# Reading the interface between a minibinder and McbR

The binder covers two adjoining surfaces of the HTH-type transcriptional regulator McbR: a largely hydrophobic patch formed by helices and a loop, and an arginine-rich segment near the N-terminus. The binder has 79 residues, and its first helix runs across both surfaces, with the second alongside. All structures and binding effects described here are computed, and none has been tested by experiment.

Target sequence: MKATRSPRRMVDQKQAVQPTLRNFAYEAIRNTIAQMDFYSTPDAIRLDERELAEQLGVSRTPIREALCVLAREGLVQSVARSGFFVMKKSRDEIVEMICAWASLESMAARLATERATDEELSSLKGLFEDADNADEGADEVYSDANFRFHQEILRLGGNTIIDGLTSGLLVHMKAIRRAALKQELRAERSRSEHSEIIHALKARDADLAGVLVRNHALGLATHVREHGLSRG

Starting binder: GEKARRRARLQWLDAFLRYLIQLAKEDRKDIRADIANPELDEDDRAEDRADLVKVKALIKELKAENRRVRRKLRELDAQ

The predicted pose of the binder on its target:
Amino acid sequence: MKATRSPRRMVDQKQAVQPTLRNFAYEAIRNTIAQMDFYSTPDAIRLDERELAEQLGVSRTPIREALCVLAREGLVQSVARSGFFVMKKSRDEIVEMICAWASLESMAARLATERATDEELSSLKGLFEDADNADEGADEVYSDANFRFHQEILRLGGNTIIDGLTSGLLVHMKAIRRAALKQELRAERSRSEHSEIIHALKARDADLAGVLVRNHALGLATHVREHGLSRG
Amino acid sequence: GEKARRRARLQWLDAFLRYLIQLAKEDRKDIRADIANPELDEDDRAEDRADLVKVKALIKELKAENRRVRRKLRELDAQ
Repeated sequence: MKATRSPRRMVDQKQAVQPTLRNFAYEAIRNTIAQMDFYSTPDAIRLDERELAEQLGVSRTPIREALCVLAREGLVQSVARSGFFVMKKSRDEIVEMICAWASLESMAARLATERATDEELSSLKGLFEDADNADEGADEVYSDANFRFHQEILRLGGNTIIDGLTSGLLVHMKAIRRAALKQELRAERSRSEHSEIIHALKARDADLAGVLVRNHALGLATHVREHGLSRG
Repeated sequence: GEKARRRARLQWLDAFLRYLIQLAKEDRKDIRADIANPELDEDDRAEDRADLVKVKALIKELKAENRRVRRKLRELDAQ
């Protein structure tokens, strides 16, 4: 019996039929937004259909379809006669979103103390190894590790309803945390809080893990309420 | 204004290049795994090794372009 090769994403790119082209455009645009630090800038970020079509090598139709889906999902804002923009939530909306996130992630942390293996819980510390070995000026490496840490807590919680409820918030939460890290020396504080969370999870102390995760998220909400995210 | 629009386009391009670099790195990982997999057809290994060369070159090129975009952003912000 012959095993099959892994698919190639970049080396052998071939366009598929129209529904797959929309999915390609959707994923490319969504993941580009996910890489952006869009809360740190006061500037509106316009999504030009012609430029995106050229950049992605597709016609404008799948671009517009993808942008409409992203607008429905809250990642893109459609503004009549002006086009599409990356969605930026207001300060108050951000605080409300973080509070909802805090409750969901807190429960995921509690469930992880019951459902995750010791190996899985021990792997959480390893997510920060590249950031811990980098110079302190490597904020981007730490931001990626931080994002993966929070995603892993949700995964280890094993609650598909929580996964569904949080999936639409992930890109915003990543951008919010990235912007907040630029406004103060939060890397050291975050490392301490992450270490405490990991210890509570490994001890399988559901109440403590839940409280620590909640307080970590609510600390971010307090920061946003008091300081905002843009220094402009 | 024009400066704000230029900044936004460069910020988008920086993020897009970082996304492409991520995809290329995932391909590199998968290609290395395929080369190391003894259950795969030996005739495919030459193609896999060629793909590895291509993806390494692509990553280097994308990173160089990303550095150029970041330099332009710093220059624009300094004005």

Each variant carries mutations in the binder and is compared with the template, the best design so far.

## Along the first helix

Q11E, L13W and D27H together bring a large predicted loss. In the template, Gln11 and Leu13 only graze McbR, whereas Asp27 pairs with target Arg9 and hydrogen-bonds to the nearby target backbone. Losing that carboxylate is a plausible cause, but the variant cannot be placed reliably and the mutations are not separated.

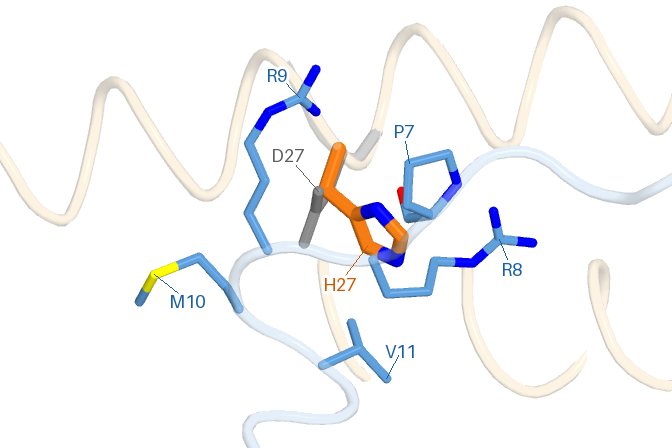
D27H laid onto the template's pose, with the old side chain in gray, the new in orange and target Pro7 to Val11 in blue. The close-ups each come from a single predicted structure, whose polar contacts are dashed; the description keeps to bonds found in a majority of the models.

With Q22P, the modelled interface deteriorates. Binder Gln22 hydrogen-bonds to target Gln35, while proline finds no lasting partner. Proline also lacks the amide hydrogen a helix relies on, so distortion may explain why binder Trp12 and Arg18 lose hydrogen bonds too.

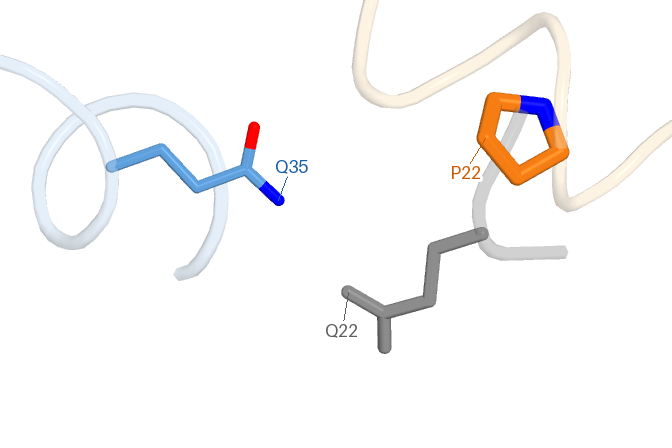
Q22P beside target Gln35.

F16L gives a predicted gain and becomes the template. Leucine keeps the ring's contacts with target Gln55 and Leu56. Binder Leu13, Tyr19 and Leu20 now reach target Gln55, Glu27 and Phe24, respectively, although some other contacts go, including a salt bridge to target Asp43. The smaller hydrophobic side chain may let the helix settle more comfortably.

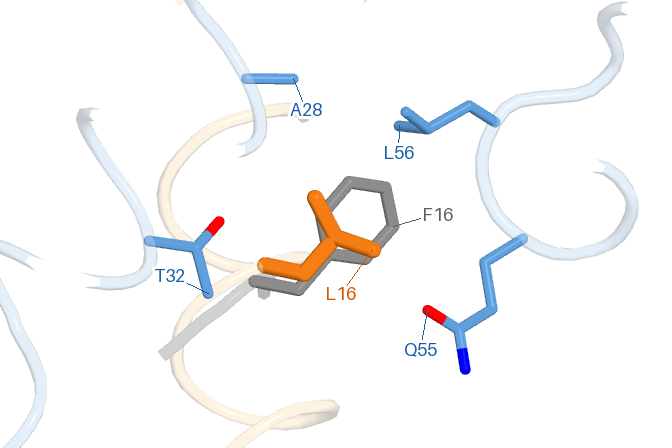
F16L with target Ala28, Thr32, Gln55 and Leu56.

W12F, E26L and E47Q improve the modelled interface, and all are carried forward. Phe12 occupies tryptophan's pocket among target Thr32, Met36, Leu47 and Leu52, adding Ile45 but giving up Ile29, Ile33 and a hydrogen bond to Gln55. Binder Leu26 and Gln47 stay against target Arg9 and Arg5, respectively, without the former salt bridges, and Leu26 gains a backbone hydrogen bond. No single mutation can take the credit.

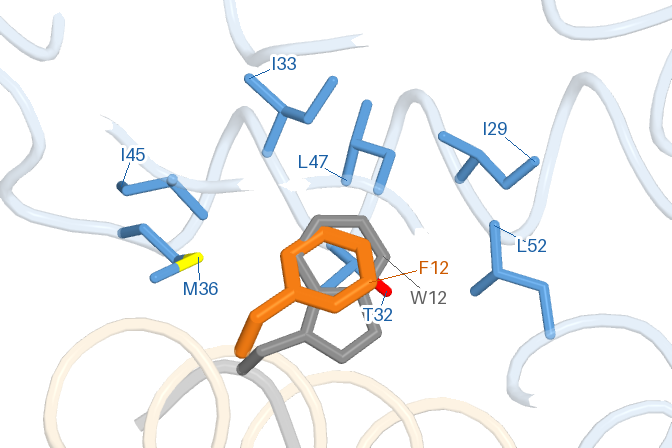
W12F among target Ile29, Thr32, Ile33, Met36, Ile45, Leu47 and Leu52.

G1S leaves the prediction essentially unchanged and is not kept. Either residue at the binder's N-terminal tip merely brushes target Asp43, so the added hydroxyl seems to have little to do.

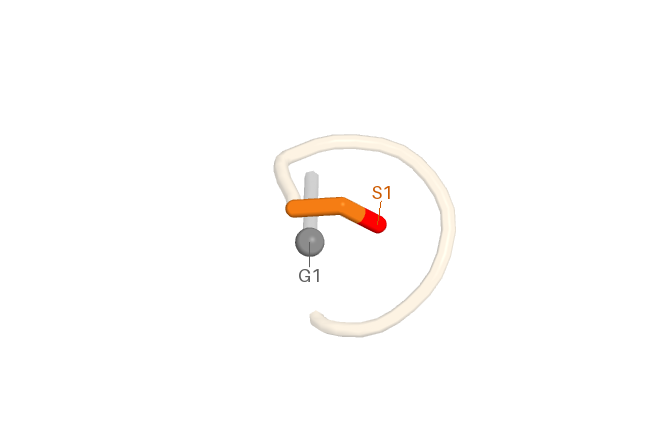
G1S, with no target residue close enough to draw.

## The hydrophobic patch and target Arg9

F12Q causes a large predicted loss. The template's ring nestles among target Met36, Ile45, Leu47 and Leu52, but with glutamine no dependable binding arrangement emerges. A polar amide is probably costly to bury among side chains that cannot replace its hydrogen bonds to water.

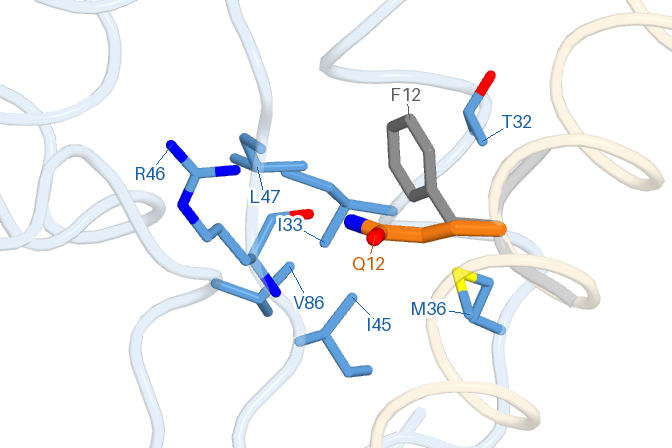
F12Q laid onto the template's pose, with target residues including Met36, Ile45 and Leu47.

L26D is neutral in the model, so leucine stays. Aspartate preserves both the packing and the backbone hydrogen bond with target Arg9, but forms no salt bridge. Placing an acid near an arginine does not guarantee a useful pair.

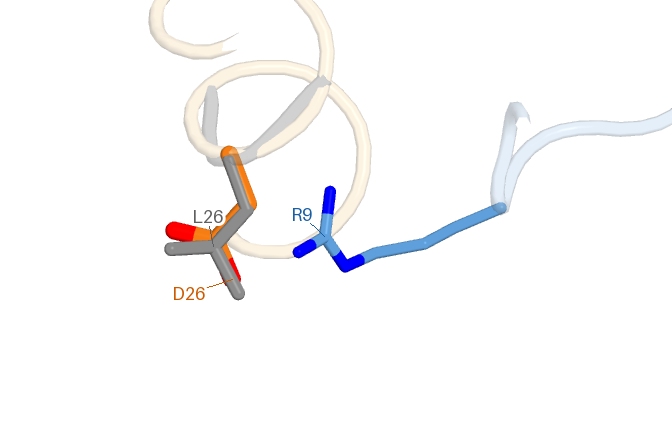
L26D beside target Arg9.

L26Y also yields neither a predicted gain nor a loss, and is set aside. Tyrosine still lies against target Arg9, though the backbone hydrogen bond disappears. This first-helix position apparently accepts aliphatic, acidic and aromatic side chains alike.

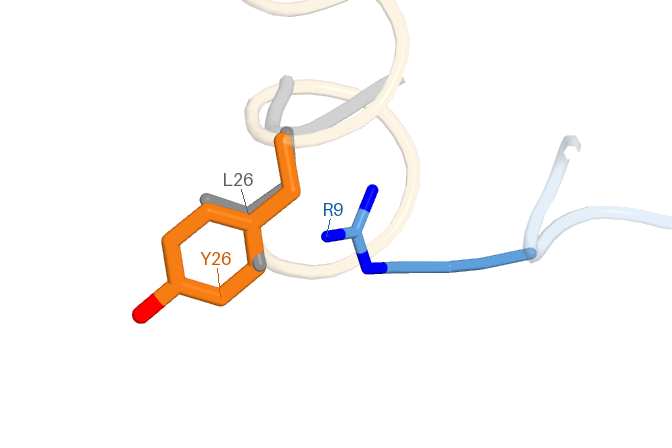
L26Y beside target Arg9.

With F12W, A15V and D27Y, the modelled interface deteriorates sharply. Tryptophan recovers its hydrogen bond to target Gln55, and valine meets target Thr32 and Gln35, where alanine makes little contact. Binder Tyr27 rests on target Arg8 but loses aspartate's salt bridge and backbone hydrogen bonds. Since earlier templates accommodate tryptophan, suspicion again falls on position 27, though it is not isolated.

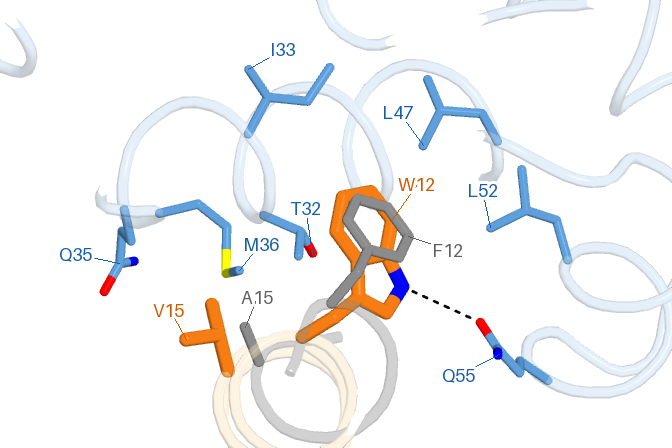
F12W and A15V with target residues including Thr32, Gln35, Met36 and Gln55.

A large predicted loss follows L16S, Q47N and E65R. Serine retains leucine's contact with target Thr32 but loses Ala28 and Leu56. On the second helix, the shorter Asn47 hardly reaches target Arg5, and Arg65 hydrogen-bonds to the backbone of target Glu54 in place of Gln55. Lost hydrophobic packing at position 16 is a likely contributor, although any of the three could matter.

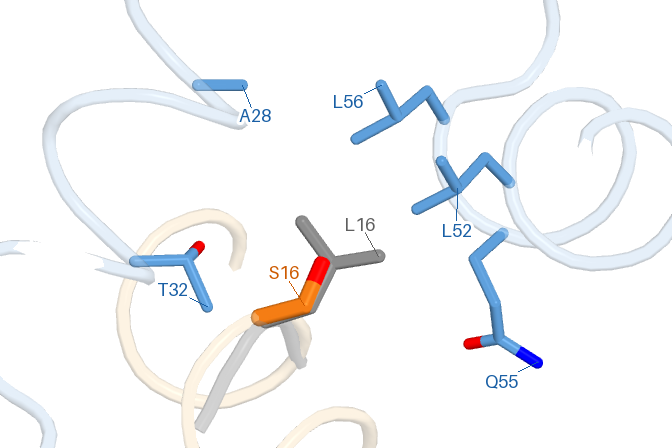
L16S with target Ala28, Thr32, Leu52, Gln55 and Leu56.

## The pocket and its neighbouring loop

A4G, R5I and V69I produce a predicted gain, and this variant becomes the template. Binder positions 4 and 5 only skim target Asp43 before and after, with Ile5 also brushing target Ala44. Position 69, on the second helix, has no persistent target contact with either side chain. The contacts do not explain this result.

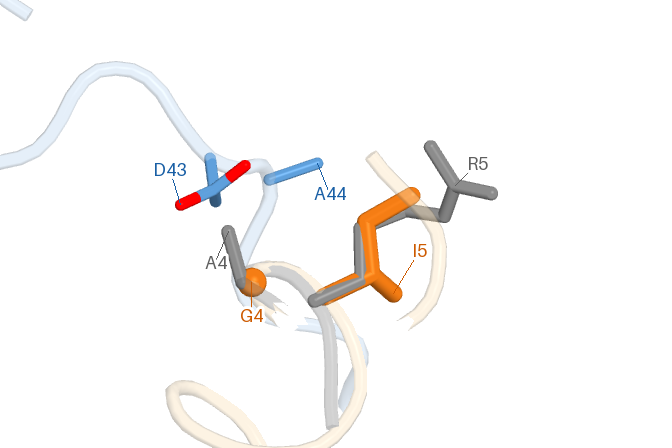
R5I and A4G near target Asp43 and Ala44.

Under F12M, the modelled interface deteriorates. Methionine keeps the contacts with target Thr32, Met36, Leu47 and Leu52 but misses Ile45. Its hydrophobic character may be why it fares less badly than glutamine, while its flexible chain probably fills the pocket less well than a flat ring.

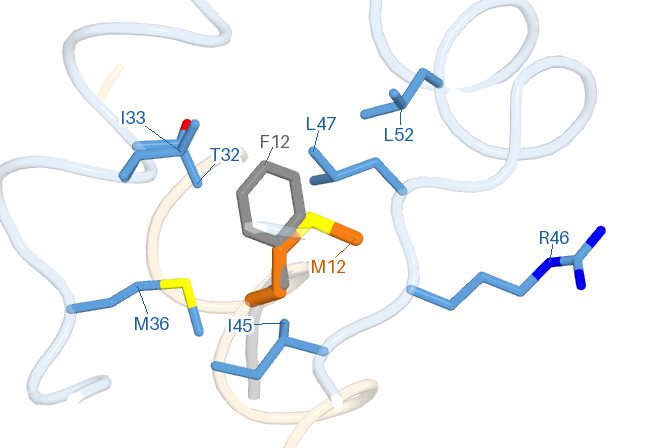
F12M among target residues including Thr32, Met36, Ile45, Leu47 and Leu52.

## Around target Arg5

D44I makes no appreciable difference to the prediction and is not adopted. Asp44, on the binder's second helix, leans on target Arg5 without a salt bridge, and isoleucine scarcely meets it. This particular acid appears dispensable.

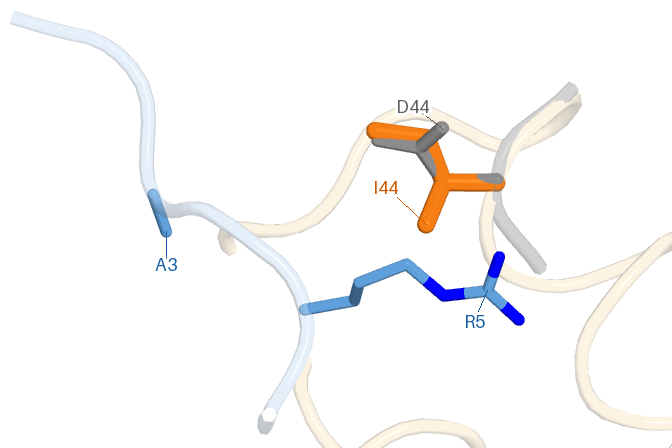
D44I near target Ala3 and Arg5.

With L40M, the modelled interface holds level and the template stands. This binder loop residue trades contacts with target Ala3 and Thr4 for Arg5, while binder Asp34 loses its salt bridge to target Arg8. The edge of the site seems to tolerate some rearrangement.

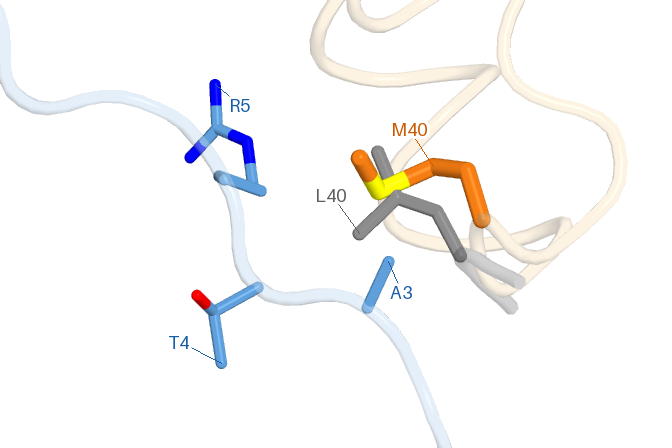
L40M with target Ala3, Thr4 and Arg5.

## The flanks of the patch and the arginine-rich segment

A8S, L13R and L26P result in a predicted loss. Serine keeps alanine's contact with target Ile45, and arginine lies closer against target Gln55 than leucine does. Proline still touches target Arg9 but loses the backbone hydrogen bond. Elsewhere, binder Arg9 comes near target Arg46. Charge repulsion or a proline-strained helix could be responsible; the missing hydrogen bond is a weaker explanation, because Tyr26 does without it.

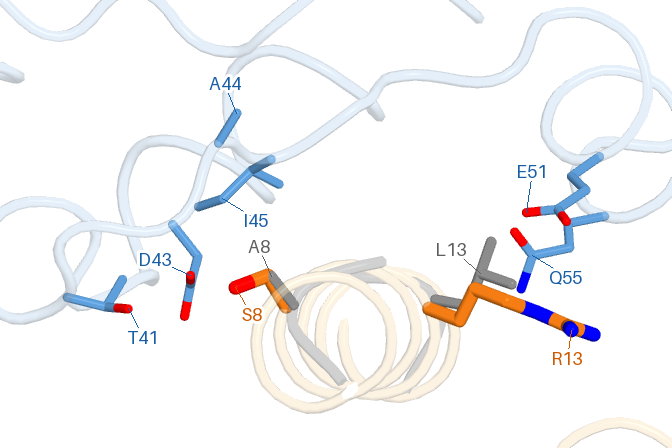
A8S and L13R with target residues including Asp43, Ile45, Glu51 and Gln55.

L13F, Y19I and D48K make the modelled interface deteriorate greatly. Phenylalanine gains packing against target Glu51, Leu52 and Gln55, while isoleucine keeps target Asn31 but exchanges Ala28 for Gln35. Lysine forfeits aspartate's salt bridges to target Arg5 and Arg8, and the binder shifts position. Reversing a charge beside these arginines is a plausible cause, though its share is unknown.

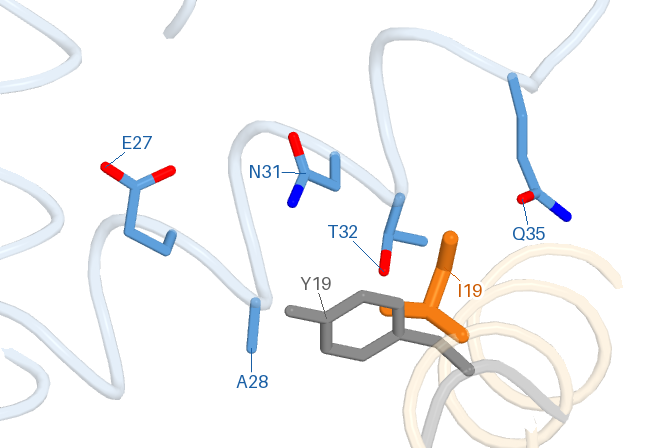
Y19I with target Glu27, Ala28, Asn31, Thr32 and Gln35.

## The whole interface

The best design is the template formed by adding A4G, R5I and V69I to F16L, W12F, E26L and E47Q. It shows a large predicted gain over the start, and its interface is modelled with confidence.

Final binder: GEKGIRRARLQFLDALLRYLIQLAKLDRKDIRADIANPELDEDDRAQDRADLVKVKALIKELKAENRRIRRKLRELDAQ

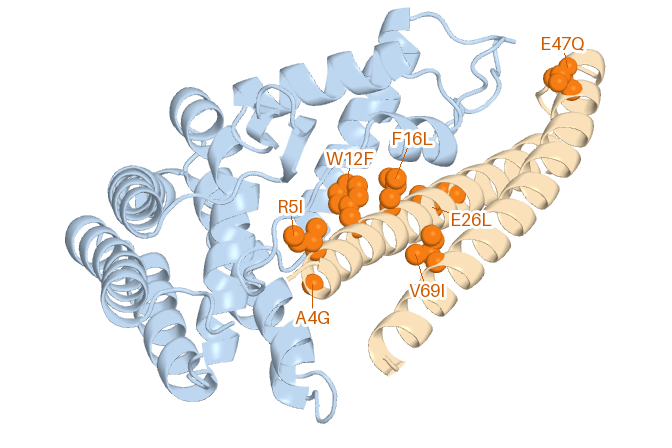
The final complex, with the target in pale blue, the binder in pale orange and side chains that differ from the start as orange spheres.

On McbR's hydrophobic patch, the predictions favor an aromatic ring at binder position 12, where phenylalanine outperforms methionine and, by a wide margin, glutamine. At position 16 they favor leucine over the bulkier phenylalanine. Binder Tyr19, Leu20 and Leu23 extend this packing face toward target Met10, although none is varied alone.

Against the arginine-rich segment, the favored designs keep Asp27, which engages target Arg9 and the adjacent backbone, and Asp48, which pairs with target Arg5 and Arg8. The evidence for both comes from combined mutations. Binder Asp30, Asp34 and Asp51 supply further modelled salt bridges, while positions 1, 26, 40 and 44 allow some variation.

The predictions argue against polar replacements at positions 12 and 16, proline within the first helix, and removal of the acids at 27 and 48. They favor an unbroken helix that offers well-fitted hydrophobic side chains to the patch, together with carboxylates directed at the target's arginines.